Student: How does an antibody grip a patch of helices and loops that mixes acidic, basic and neutral polar side chains with exposed backbone? The target is an endoribonuclease L-PSP family protein from Acetobacteraceae.

Target sequence: MISPFIQSHTPDNNPHGGHYSHCCTAGGFVFISGQLPITKEGIKLVNVSFEEQVKQVLENINECLISANTTRNMLAQIRVYITDVDNWPIFDKIYADWIGGHKPARAVLNVPQLHYGVAIEAEAVALVAS

Starting antibody Fv: VH: DVQLQESGPSLVKPSQTLSLTCSVTGDSVSKKGWSWIRKFPGNRLEYMGYVHKTGRTLYNPSLKSRISITRDTSKNQYYLDLNSVTTEDTATYYCANQTLYYWGQGTLVTVSA VL: DIVLTQSPATLSVTPGNSVSLSCRASQSIGNGVHWYQQKSHESPRLLIKYADRLMSGIPSRFSGSGSGTDFTLSINSVETEDFGMYFCQQEFSLPLTFGGGTKLEIK

Computed backbone of the complex, before any changes:
Amino acid sequence: MISPFIQSHTPDNNPHGGHYSHCCTAGGFVFISGQLPITKEGIKLVNVSFEEQVKQVLENINECLISANTTRNMLAQIRVYITDVDNWPIFDKIYADWIGGHKPARAVLNVPQLHYGVAIEAEAVALVAS
Amino acid sequence: DVQLQESGPSLVKPSQTLSLTCSVTGDSVSKKGWSWIRKFPGNRLEYMGYVHKTGRTLYNPSLKSRISITRDTSKNQYYLDLNSVTTEDTATYYCANQTLYYWGQGTLVTVSA
Amino acid sequence: DIVLTQSPATLSVTPGNSVSLSCRASQSIGNGVHWYQQKSHESPRLLIKYADRLMSGIPSRFSGSGSGTDFTLSINSVETEDFGMYFCQQEFSLPLTFGGGTKLEIK
């Protein structure tokens, strides 16, 4: 049964490519699918620095927030997956700048591998702006 | 390419409703989100509000219940209604897409007795 | 609301010289700033997203930098077509807000 209160959103500059939505709105929340460091042109940032991959993933999350009519200060939760725990401090510094004065729930987890061989993926939940 | 064009009266009397139309070509009003922005004399820009592709609206709290943004998908247009205007609402009004990348040319609306 | 303060209000420059325009946010907004140019009788034109991402079709003499509360738009070797108003805009928190603008004019 498909719920009539679940709405899928796709950023204007990011084509849908699989069996999932980029984000969905339900119950006053926005659920953001795992974002990979893939540019709006579809380029997978495999052979760039971890820093550039982080920036791209955070940008992709921001584009999902906008497509769902909300902004990053409405983030409630972010879950981050990295393939090298030694990159944790690098992620933390870039994230701290990006999130500004806001403090959503956060988990940063080390995983063996990510799709395409990228170094980072992140998913998030936000409140829908009203 | 996406093009937006504002239309409507250039003069509105105080206490009346300011009503503007944005005509969109090169994209579908029903598949995207669309915004209204205004520029006051003195170059101050104000984001007024937006209608999402689902039909949900978001309004700047400074405009509260005075603003209404609607759309007509069969005409590929969306609209601004601003109620109970005063001379403080004199501005150039722009329609734009959700990301504020595509803008209309702007239309000056003067509120004067 | 997040207040963006642009300075200077007016900047006079001889073509060929370089300039920097400032935008300061009332709170940390990460990289959540965009820059627009508006020439007389035209609509705003998006130059830079996310503080430093140059938009397609914008000349490479434009660049952006900064994060947190302090942001800069730089124009290397100003050309006559660059004169006009420049606005920063934040996308960190609703409602979206704009700076008061910097007028770039010929000296």

Tutor: It has to match shape and charge while replacing the hydrogen bonds those groups make with water. Every structure and change in binding here is a prediction, not a measurement. Numbering is sequential along each chain; antibody residues are marked heavy or light, and the rest are the target's. The baseline is the best design so far.

Student: Heavy L58 rests against A129 and S130, while light S93 touches and hydrogen-bonds to N73. Does heavy L58N + light S93L retain, exceed or fall short of the starting binding?

Tutor: It is predicted to fall far short. No reliable bound structure emerges, so neither replacement can yet be blamed.

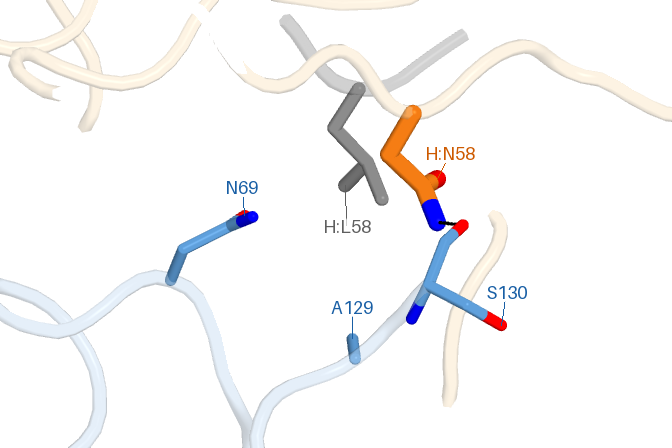
Heavy L58N near target N69, A129 and S130, with the old side chain gray, the new one orange and the target blue. Dashes in these pictures mark polar contacts in a single prediction; the discussion ignores those that don't recur across predictions.

Student: Is heavy L58N alone, replacing that leucine beside A129 and S130, a stronger or weaker candidate?

Tutor: Neither; predicted binding seems equivalent. Asparagine only grazes N69, A129 and S130, so leucine's packing appears dispensable. That points to light S93L, alone or in combination, as the earlier problem.

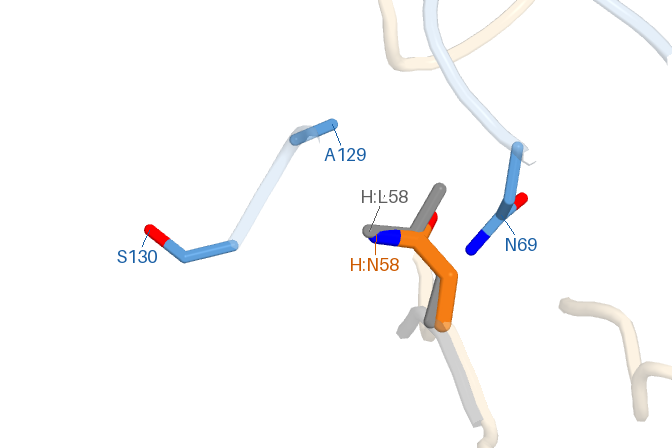
Heavy L58N beside target N69, A129 and S130.

Student: Light Y50, in CDR-L2, lies against E59 and E63 and hydrogen-bonds to N62 and E63. Would light Y50Q be an upgrade?

Tutor: Yes, a predicted upgrade, and the new baseline. Glutamine trades those contacts for a hydrogen bond to R72. Light N31 gains a backbone hydrogen bond with D97, and light K49 a salt bridge with E59, though light F92 leaves G100. The slimmer side chain may let the neighboring loops settle better.

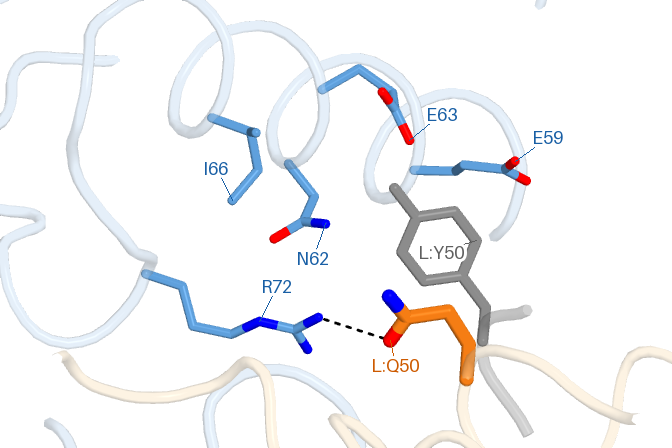
Light Y50Q with target E59, N62, E63, I66 and R72.

Student: Heavy Y50, in CDR-H2, now touches and hydrogen-bonds to N69. How does heavy Y50H compare with the baseline?

Tutor: It far exceeds it in predicted binding and is carried forward. Histidine keeps the hydrogen bond, while heavy H52 gains contact with N69, heavy L58 with S130, and heavy K53 bonds to S67. Some contacts with I66 and T71 go. A smaller ring plausibly lets this loop seat more snugly.

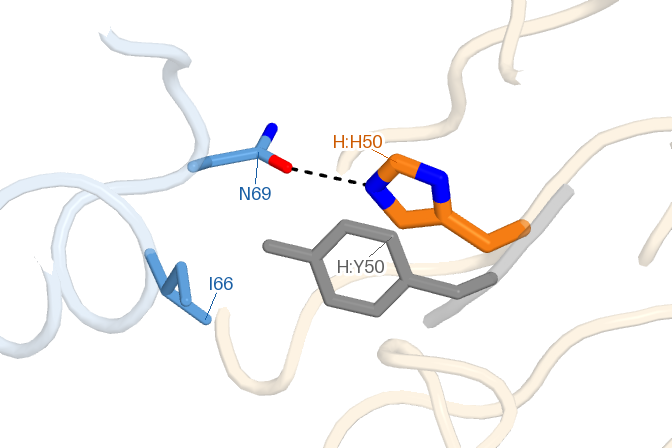
Heavy Y50H near target I66 and N69.

Student: Light S28, in CDR-L1, touches G100 and makes a backbone hydrogen bond with G101. Is light S28P stronger or weaker?

Tutor: Weaker, the prediction suggests. Proline still touches G100, but the G101 bond disappears, as do the contacts of light N31 and light S67 with D97. Proline lacks a backbone NH and restricts the loop, either of which could spoil the pairing.

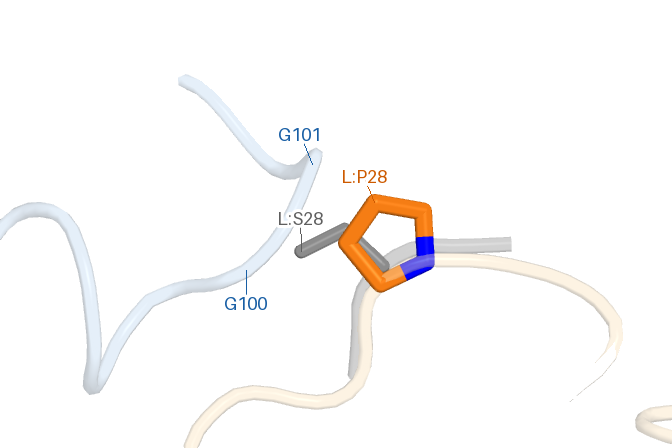
Light S28P beside target G100 and G101.

Student: Light G32 hardly reaches R72, and light S93 sits against N73. Suppose we swap in light G32D + light S93A. Is that an upgrade?

Tutor: Yes, in the model, and both join the baseline. Aspartate lies against R72 and forms a salt bridge, while alanine keeps the N73 contact. Light K49 switches from E59 to E63, and light E91 regains I66. The new charge pair is an appealing explanation, but neither replacement is tested alone.

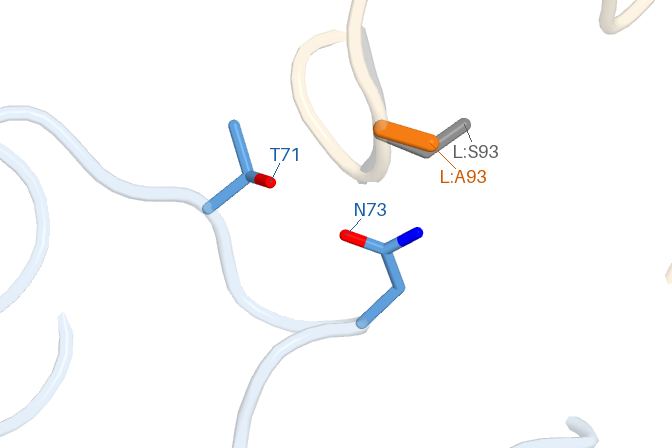
Light S93A near target T71 and N73.

Student: Light M55, in CDR-L2, has no lasting target contact. Does light M55L retain, exceed or fall short of the baseline's binding?

Tutor: It is expected to retain it. Leucine makes no lasting contact either, so the baseline keeps methionine.

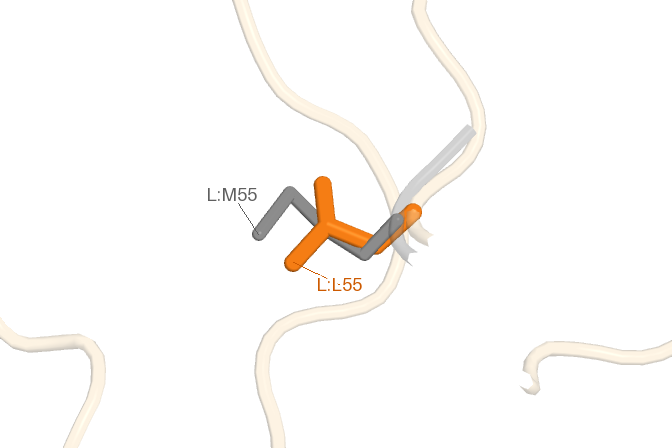
Light M55L, with no target residue close enough to draw.

Student: Light A93, in CDR-L3, touches N73. Is light A93E a stronger or weaker candidate?

Tutor: Neither; it is predicted to be equivalent, and alanine stays. Glutamate keeps the contact and adds a hydrogen bond to N73, which perhaps only repays the cost of shedding water.

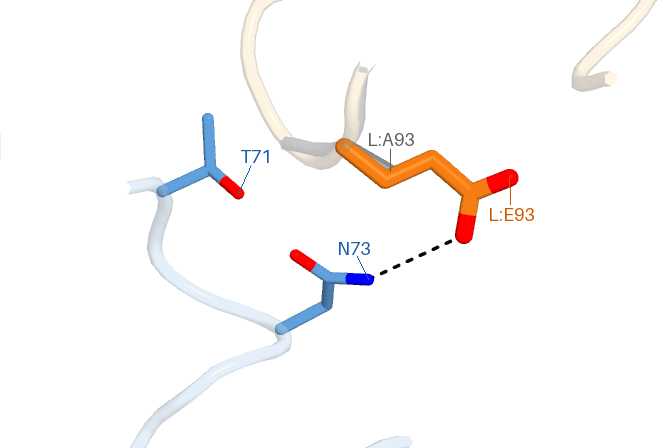
Light A93E near target T71 and N73.

Student: Heavy H52 bonds to the S67 backbone and touches N69; heavy L58 contacts N69, A129 and S130. Would heavy H52Q + heavy L58F be an upgrade?

Tutor: No, a large predicted downgrade. Glutamine keeps N69 but loses the S67 bond, and phenylalanine holds only S130. Heavy H50 loses its bond to N69, heavy K32 leaves D12, and heavy K53 moves from the T10 backbone to that of S8. The polar network seems disrupted, though either replacement could be responsible.

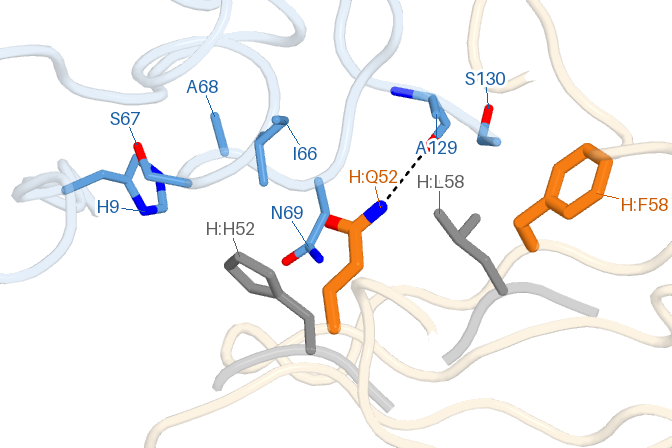
Heavy H52Q + heavy L58F with target H9, I66, S67, A68, N69, A129 and S130.

Student: Light D32 lies against R72 in a salt bridge. Where does light D32W stand against the baseline?

Tutor: Its predicted binding falls far short, with no trustworthy bound arrangement. Tryptophan removes the charge and probably crowds the site. Since glycine is tolerated here earlier, bulk may matter more than the lost charge.

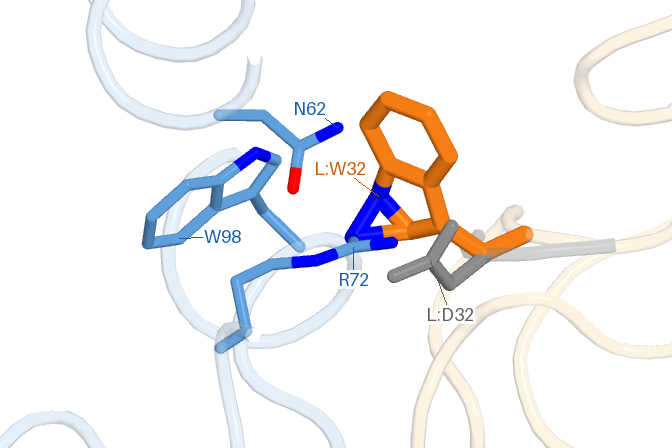
Light D32W near target N62, R72 and W98.

Student: Next door, light N31 hydrogen-bonds to R72 and pairs backbones with D97. Is light N31R stronger or weaker?

Tutor: Much weaker, by prediction. Arginine forms a salt bridge with D97, but both original bonds vanish. Light S28 also loses a bond to G101, light D32 its packing against R72, and light K49 its bridge to E63. A long, positive side chain so near R72 likely displaces the loop.

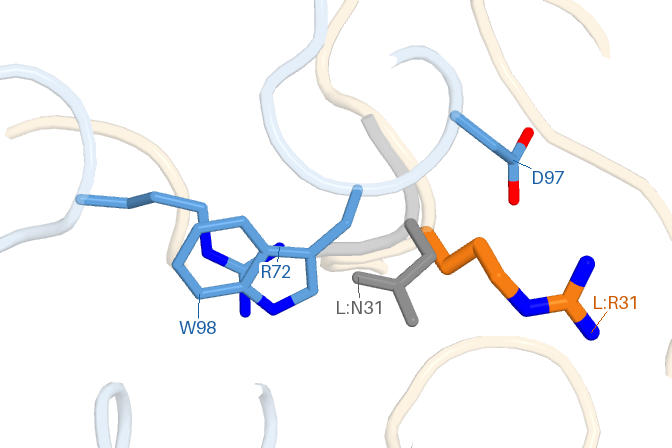
Light N31R with target R72, D97 and W98.

Student: Heavy L58 still contacts N69, A129 and S130. Would heavy L58I be an upgrade?

Tutor: No, the prediction is more of a wash, so leucine stays. Isoleucine keeps N69 and A129 but misses S130. As with asparagine, exact packing here seems unimportant.

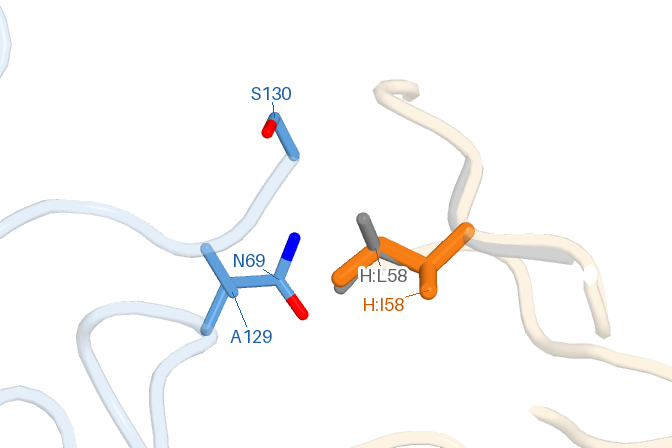
Heavy L58I beside target N69, A129 and S130.

Student: Back to light A93, against N73. Does light A93H retain, exceed or fall short of the baseline's binding?

Tutor: It falls short in the model. Histidine still touches N73, and light F92 picks up I99, so the contacts don't explain the drop. Perhaps a ring, like branched leucine, fits less easily than flexible glutamate.

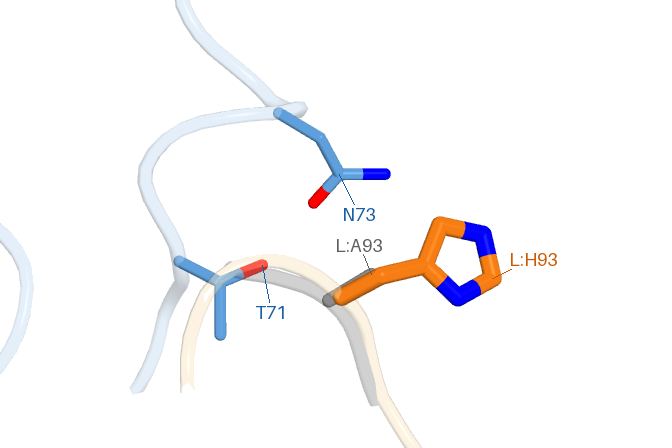
Light A93H near target T71 and N73.

Student: Light R53, in CDR-L2, rests on E59 and forms a salt bridge with it. Is light R53K stronger or weaker?

Tutor: Neither; computed binding seems equivalent, and arginine stays. Lysine preserves the bridge, although light K49 loses its own with E63. Either positive side chain appears to serve.

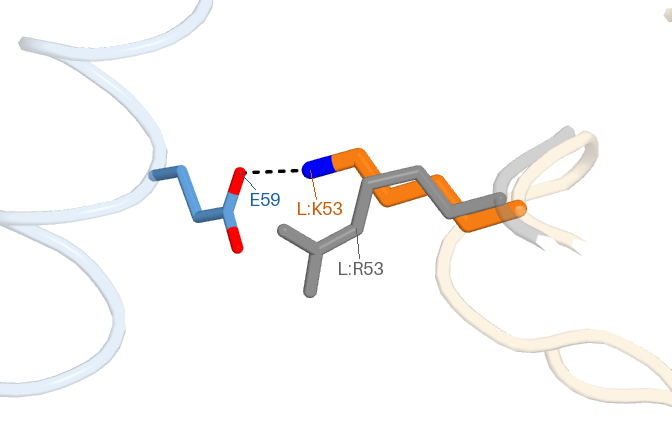
Light R53K beside target E59.

Student: Which design is best overall?

Tutor: The one carrying heavy Y50H with light G32D + Y50Q + S93A. It is predicted to bind far better than the start, with a confidently modelled interface.

Its sequence: VH: DVQLQESGPSLVKPSQTLSLTCSVTGDSVSKKGWSWIRKFPGNRLEYMGHVHKTGRTLYNPSLKSRISITRDTSKNQYYLDLNSVTTEDTATYYCANQTLYYWGQGTLVTVSA VL: DIVLTQSPATLSVTPGNSVSLSCRASQSIGNDVHWYQQKSHESPRLLIKQADRLMSGIPSRFSGSGSGTDFTLSINSVETEDFGMYFCQQEFALPLTFGGGTKLEIK

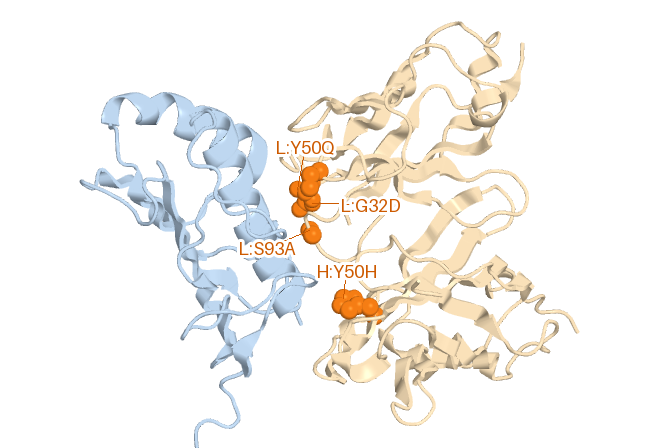
The final complex, with the target pale blue, the antibody pale orange and side chains that differ from the start as orange spheres.

Student: So what does this target want from a binder?

Tutor: The predictions favor compact polar side chains around two centers. At R72, these are light N31 and light Q50 for hydrogen bonds and light D32 for opposite charge. At S67 and N69, they are heavy H50 and heavy H52, supported by heavy K53.

Around them, the models favor positive side chains at light 49 and light 53, facing E63 and E59, and backbone pairing from light S28 to G101 and light N31 to D97. Light F92 supplies aromatic packing against R72, N73 and H102, though it is never varied. Alanine suffices at light 93, and heavy 58 and light 55 tolerate modest changes.

They disfavor tyrosine at position 50 of either chain, proline at light 28, arginine at light 31, tryptophan at light 32, histidine and probably leucine at light 93, and heavy H52Q + heavy L58F together. An added hydrogen bond or salt bridge is no guarantee of better predicted binding, especially when it costs the neighbors their contacts.